# Antibody substitutions against the Sin3a PAH domain

Target, a PAH domain of human paired amphipathic helix protein Sin3a: SKHGGGTESLFFDKVRKALRSAEAYENFLRCLVIFNQEVISRAELVQLVSPFLGKFPELFNWFKNFLGYK

Starting antibody Fv: VH: QVQLQQSGPRLVRPSQTLSLTCAISGDSVSNTNSAWSWIRQSPSRGLEWLGRTLLRKKWYDDYAVSVKSRITVNPDTSRNQFTLQLNSVTPEDTALYYCARSYETSSSGYYYFDYWGQGTLVTVSS VL: QSALTQPASVSGSPGQSITISCTGTSSNIGAYNFISWYQQHPDKAPKVLLYEVSKRPSGVSSRFSGSKSGNTASLTISGLQAEDQADYHCSSLDGGLQLVFGGGTKLTVL

This is the structural model for those sequences.
């Protein structure tokens, strides 16, 4: 999951601004941490982040493409 | 067939460490489809999930926010058991402590407890 | 206190149906279907009745059913029997990957 740093940084900045809550953003990031530690699958990650990204279709679609998720 | 058998002291003094052990039969603590939790119950707070340990490619620990600064859950693969350590206890930690298993066979992530230990009433008192 | 709110007590007569509610927020019950229910008799460990809102493990009677609407999950027990007298607990996954429980409901069968 290595990509250009500018593109990924822009995505995370947009999510942080879209969620408008430091707590919500930290909870979103915690889902990514456990995915990177291989505790959950790609499909589980998409399910767990849907409450955070589901209201923002462009961000959610970018995220799914970033993961290689169909 | 899965059985969880708890052991450990029932009286702990304030400021000390509460330590409990959960021995597993019928499953392995290192089973990558299982997760191993500690849950406690008190009259004033009801059931509280405290934390868990599980093995995927690496051991992962996940703790309740309320205790994360004081808790450690450790697997012991050689004895097929896992332990709870809760540091700096106060009388508020007096509770009936349970160990429990979660079993996940798919990517859907089942977050329920299908087997429970018998419970250990721990009193924190001077 | 409890992240999920349950009534403290509920009563019913043998043969009747009763429903126990479990109300949370948009960050737990409203967000996920990882909701489970446990029955606990006196001096016994809890026993799972339902998971993922409404699924029953093998060996659990079809008299126990579950549902959710918005931020509220419900356990319904039909055909009440004397052995149903127990405490009932709900739980849910919360947005911070925490597992949270309700305060419990004492069911009395009269």

The site is mostly helical, with a loop at Glu38, Val39 and Ile40. Nonpolar residues such as Ile34, Val39, Leu48, Pro51 and Phe52 lie among charged or polar ones such as Arg30, Glu44 and Gln47.

Antibody residues carry H: (heavy chain) or L: (light chain), and target residues have no prefix. Numbering is sequential along each chain. All structures and binding effects here are computed, not measured. Each round modifies the baseline, the best design so far.

## Round 1: H:S108E + L:F34E + L:G96L

H:Ser108 in CDR-H3 grazes Glu44 and Gln47, L:Phe34 in CDR-L1 rests against Gln47, and the backbone of L:Gly96 in CDR-L3 hydrogen-bonds to Arg30. With these substitutions, predicted association deteriorates sharply, and the starting design stays.

The variant cannot be placed reliably on the target. New acids near Glu44 or the loss of a flexible glycine could be responsible, but the effects cannot be separated.

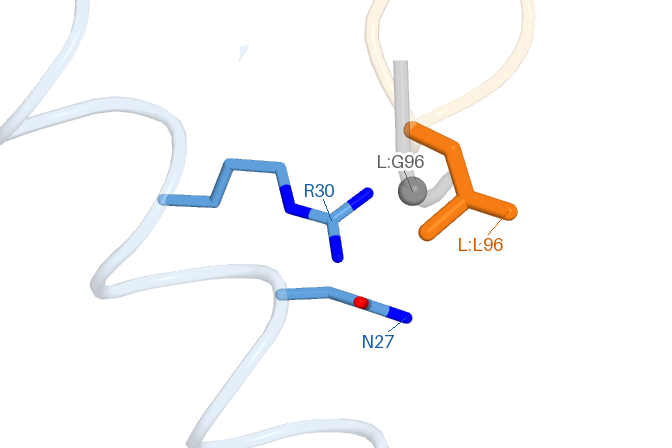
L:G96L is shown with the old side chain gray, the new one orange, and target residues Asn27 and Arg30 blue. Here and below, any dashes link polar atoms that lie close in one sampled model; the text follows the consensus of the predictions, so the two can differ.

## Round 2: H:K57R

H:Lys57 in CDR-H2 lies against Glu38 and forms a salt bridge with it. The computed call on arginine is neutral, so lysine stays.

Arginine keeps both interactions, suggesting that either positive side chain serves. Elsewhere, hydrogen bonds to Arg30 and Ser41 appear, while H:Tyr60 loses its packing against Gln37.

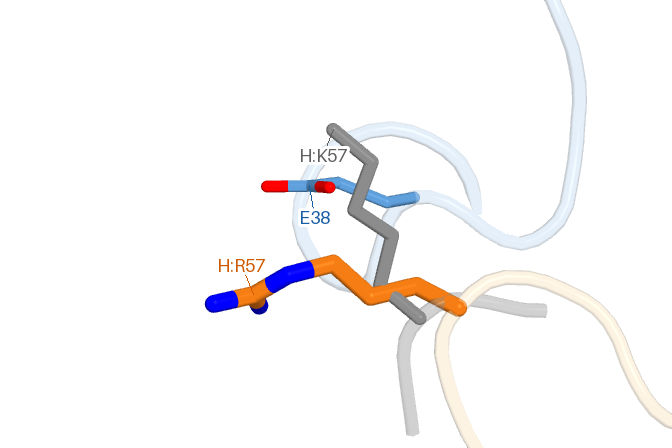
H:K57R is shown beside Glu38.

## Round 3: H:S107D

H:Ser107 in CDR-H3 lightly contacts Ser41, Ala43, Glu44 and Gln47. On this prediction, aspartate would make binding weaker, and it is dropped.

No dependable bound arrangement emerges. Repulsion between the new carboxylate and Glu44 is a plausible cause.

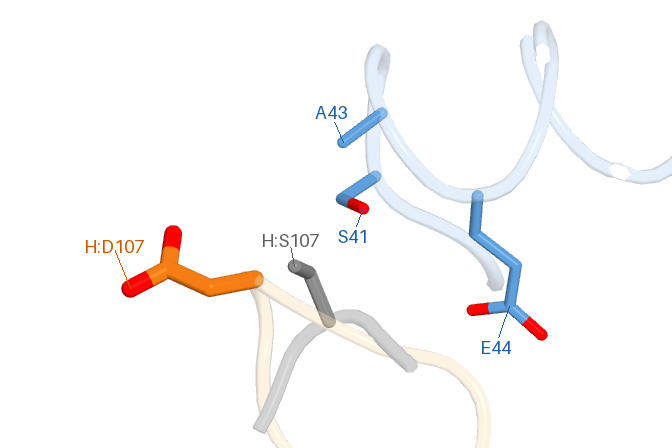
H:S107D is shown with Ser41, Ala43 and Glu44.

## Round 4: H:S106D + H:Y110T + L:F34Y

In CDR-H3, H:Ser106 grazes Glu44 and H:Tyr110 has no consistent target contact, while L:Phe34 rests against Gln47. The variant's modelled interaction gains strength, and it becomes the baseline.

L:Tyr34 hydrogen-bonds to Gln47 and meets Leu48, whereas neither new heavy-chain residue steadily engages the target. Tyrosine, which keeps the ring and adds a hydroxyl, offers a possible explanation, but its contribution is not isolated.

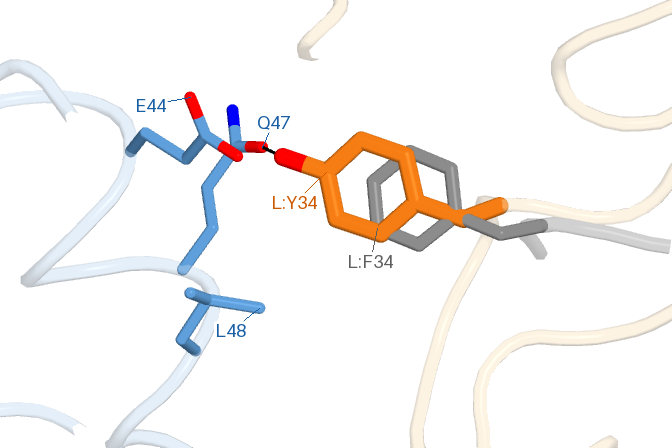
L:F34Y is shown with Glu44, Gln47 and Leu48.

## Round 5: H:Y60L

H:Tyr60 in CDR-H2 lies across Ile34, Gln37 and Val39. With leucine, computed association deteriorates greatly, so tyrosine stays.

The variant's position on the target is uncertain. Leucine is nonpolar but shorter, and probably cannot cover the surface that the flat ring spans.

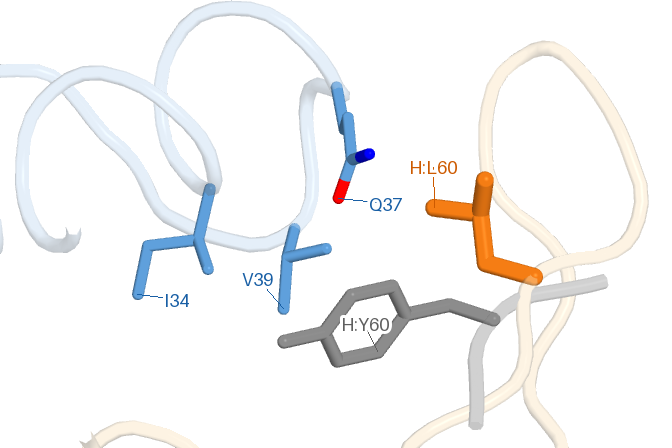
H:Y60L is shown with Ile34, Gln37 and Val39.

## Round 6: H:S107L + L:G95F + L:G96L

All three original residues make only glancing contacts in this baseline: H:Ser107 with Gln47, L:Gly95 with Asn27 and Phe52, and L:Gly96 with Asn27 and Arg30. The predicted effect on binding is strongly unfavorable, and the set is discarded.

There is no trustworthy complex to inspect. Replacing adjacent glycines with bulky residues may distort CDR-L3, although the heavy-chain change could also contribute.

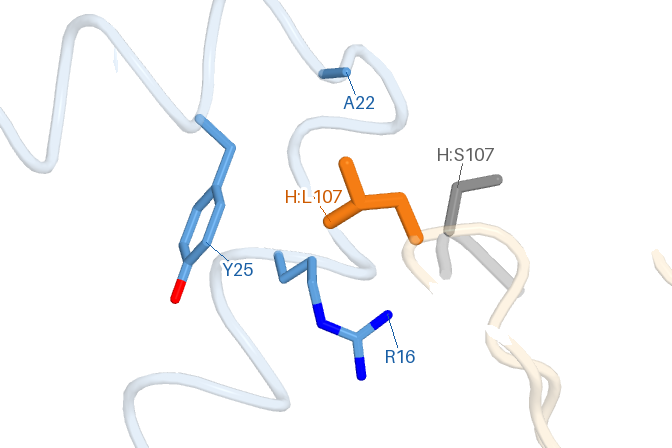
H:S107L is shown with Arg16, Ala22 and Tyr25, the old binder overlaid on the new pose.

## Round 7: H:Y60N + H:Y111H + L:Y32T

H:Tyr60 covers Ile34, Gln37 and Val39, and H:Tyr111 in CDR-H3 leans on Glu44 and hydrogen-bonds to it. L:Tyr32 in CDR-L1 sits against Leu48 and Pro51 and hydrogen-bonds to the Leu48 backbone. On this prediction, replacing all three would make binding much weaker, so the baseline stands.

The binding geometry is unresolved. Shrinking three tyrosines at once probably removes packing across much of the site.

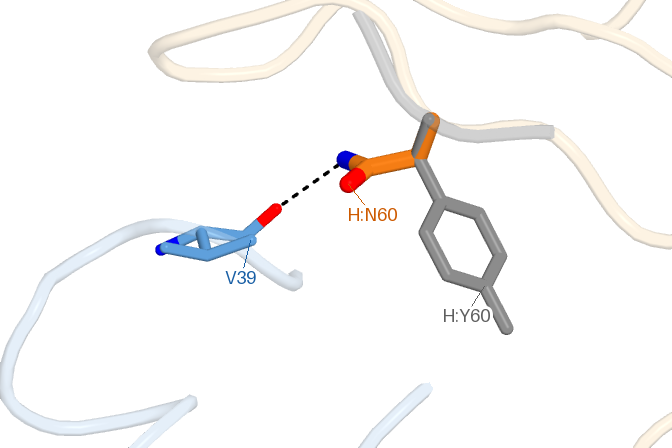
H:Y60N is shown with Val39, the old binder overlaid on the new pose.

## Round 8: H:L54I

H:Leu54 in CDR-H2 just reaches Val39. The isoleucine variant's modelled interaction loses strength against the baseline, and leucine stays.

Isoleucine also only grazes Val39. H:Arg56 gains hydrogen bonds to the Glu38 and Val39 backbones and H:Asp62 gains a salt bridge with Arg30, but H:Tyr60 loses its packing against Ile34. Branching nearer the backbone may disturb nonpolar packing that matters more than the added polar contacts.

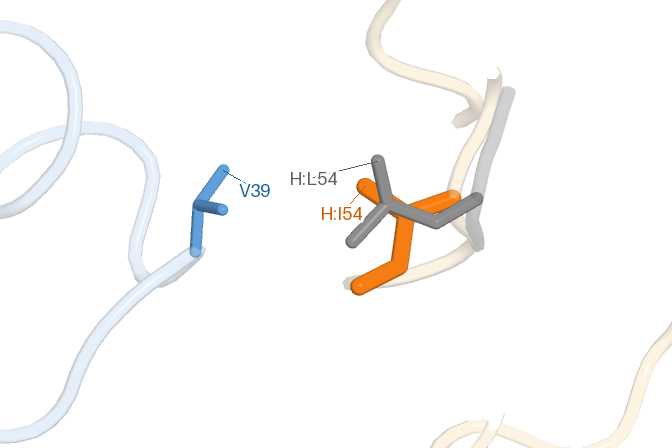
H:L54I is shown beside Val39.

## Round 9: L:A31G + L:Y34F + L:G96P

In CDR-L1, L:Ala31 rests on Pro51, while L:Tyr34 hydrogen-bonds to Gln47 and meets Leu48. L:Gly96 skims Asn27 and Arg30. With these substitutions, predicted association deteriorates severely, and none is kept.

The new contacts cannot be read reliably. The set removes a methyl group and a hydrogen-bonding hydroxyl and constrains the CDR-L3 backbone, any of which might be costly.

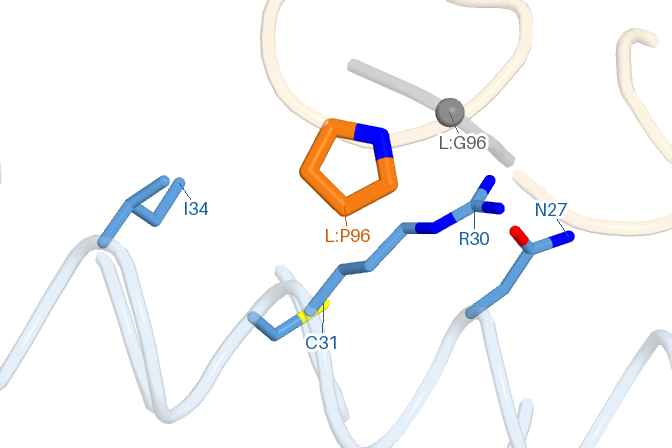
L:G96P is shown with Asn27, Arg30, Cys31 and Ile34, the old binder overlaid on the new pose.

## Round 10: H:Y111K

H:Tyr111 engages Glu44 through packing and a hydrogen bond. The computed call on lysine is neutral, and the baseline is unchanged.

Despite its opposite charge, lysine only brushes Glu44. Among other shifts, H:Arg56 gains a hydrogen bond to the Val39 backbone and H:Asp62 pairs with Arg30. These may compensate, or the tyrosine's contacts may simply contribute little.

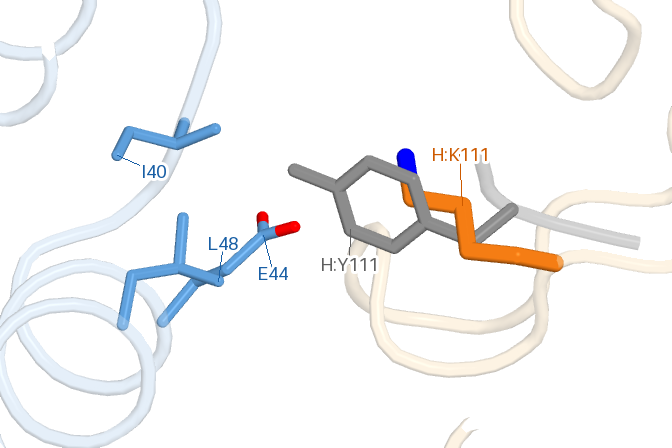
H:Y111K is shown with Ile40, Glu44 and Leu48.

## Round 11: L:G95L

L:Gly95 in CDR-L3 makes faint contact with Asn27 and Phe52. On this prediction, leucine would make binding much stronger, and it enters the baseline.

Leucine settles against Pro51 and Phe52, probably burying nonpolar surface that glycine leaves open. The position therefore accepts a side chain, so the loss in round 6 may reflect phenylalanine's size or the accompanying substitutions.

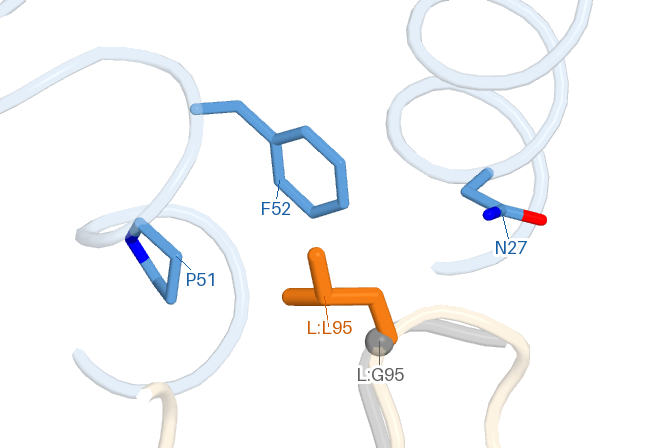
L:G95L is shown with Asn27, Pro51 and Phe52.

## Round 12: L:L95T

L:Leu95 sits against Pro51 and Phe52. The threonine variant's modelled interaction roughly keeps the strength of the baseline, which retains leucine.

Threonine covers the same residues, suggesting that a smaller branched side chain suffices. Elsewhere, L:Tyr32 and L:Tyr34 gain packing against Gln47, while H:Tyr111 loses its hydrogen bond to Glu44 and L:Leu97 its packing against Cys31.

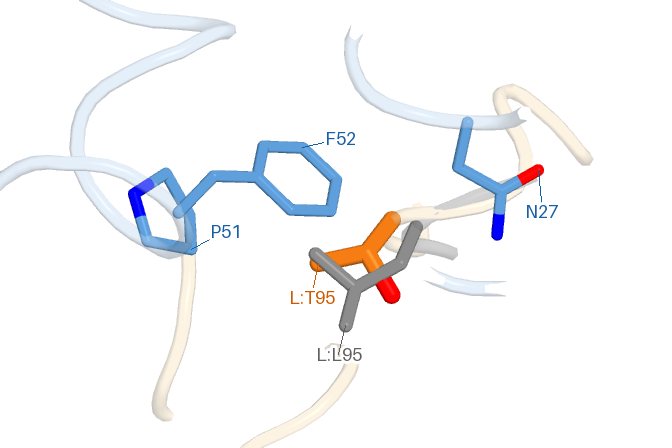
L:L95T is shown with Asn27, Pro51 and Phe52.

## Round 13: H:K58G

H:Lys58 in CDR-H2 has no lasting contact with the target. With glycine, predicted association improves, and the variant becomes the baseline.

Glycine makes no steady contact either, but H:Leu54 now packs against Val39, and H:Lys57 replaces H:Tyr60 against Gln37. The benefit appears indirect, perhaps because a more flexible backbone lets the loop settle.

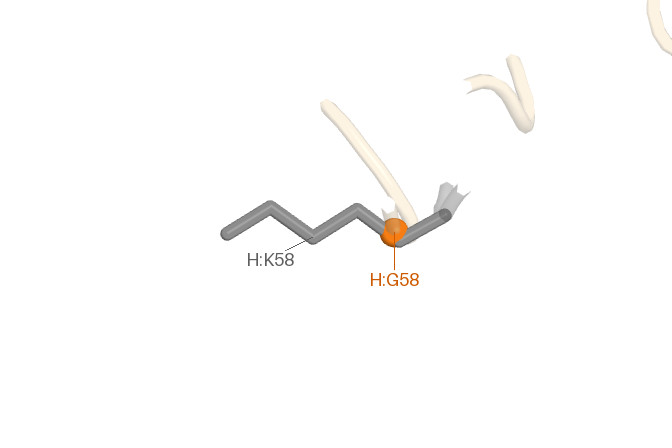
H:K58G is shown with no target residue near enough to draw.

## Round 14: H:E104Y

H:Glu104 in CDR-H3 sits close to Glu44, another negative residue. The computed call on tyrosine is neutral, so glutamate stays.

Tyrosine removes the like-charge pairing and hydrogen-bonds to Ser41, while H:Lys57 loses its packing against Gln37. These effects may cancel, or the original repulsion may be mild.

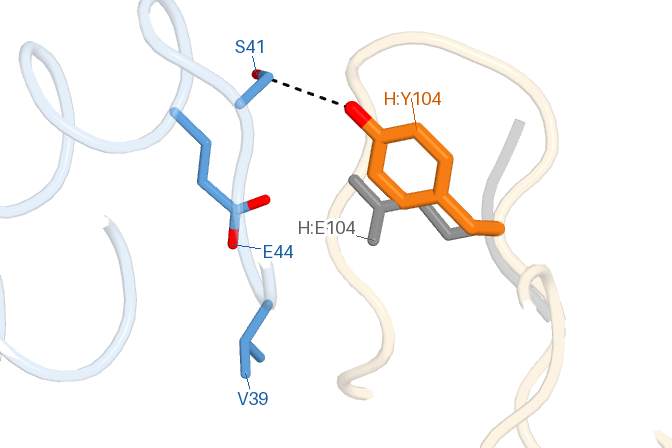
H:E104Y is shown with Val39, Ser41 and Glu44.

## Final design: H:K58G + H:S106D + H:Y110T + L:F34Y + L:G95L

The best design carries the substitutions from rounds 4, 11 and 13. It is predicted to bind far better than the start, and its interface is modelled with confidence.

Final sequence: VH: QVQLQQSGPRLVRPSQTLSLTCAISGDSVSNTNSAWSWIRQSPSRGLEWLGRTLLRKGWYDDYAVSVKSRITVNPDTSRNQFTLQLNSVTPEDTALYYCARSYETDSSGTYYFDYWGQGTLVTVSS VL: QSALTQPASVSGSPGQSITISCTGTSSNIGAYNYISWYQQHPDKAPKVLLYEVSKRPSGVSSRFSGSKSGNTASLTISGLQAEDQADYHCSSLDLGLQLVFGGGTKLTVL

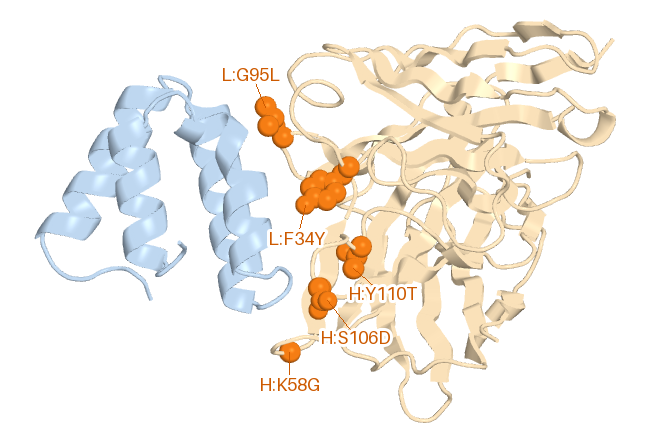
The whole complex shows the target in pale blue, the binder in pale orange, and side chains that differ from the start as orange spheres.

## What this target wants from a binder

The predictions favor covering two nonpolar patches. At Leu48, Pro51 and Phe52, they favor a modest branched side chain, leucine or threonine, at L:95. Alongside it, L:Tyr32 and L:Tyr34 combine packing with hydrogen bonds. At Ile34 and Val39, they prefer tyrosine to leucine at H:60, leucine to isoleucine at H:54, and glycine nearby at H:58. L:Leu97 spans the two patches and H:Arg56 lies against Glu38 and Val39, though neither is varied here.

The polar contacts look more forgiving. Lysine or arginine at H:57 suits Glu38, and near Glu44 neither adding a lysine nor removing a glutamate brings a predicted gain.

The predictions argue against aspartate at H:107 and against shrinking several interface tyrosines together. They also suggest keeping L:Gly96, since every variant replacing it fares much worse, although always in combination with other substitutions.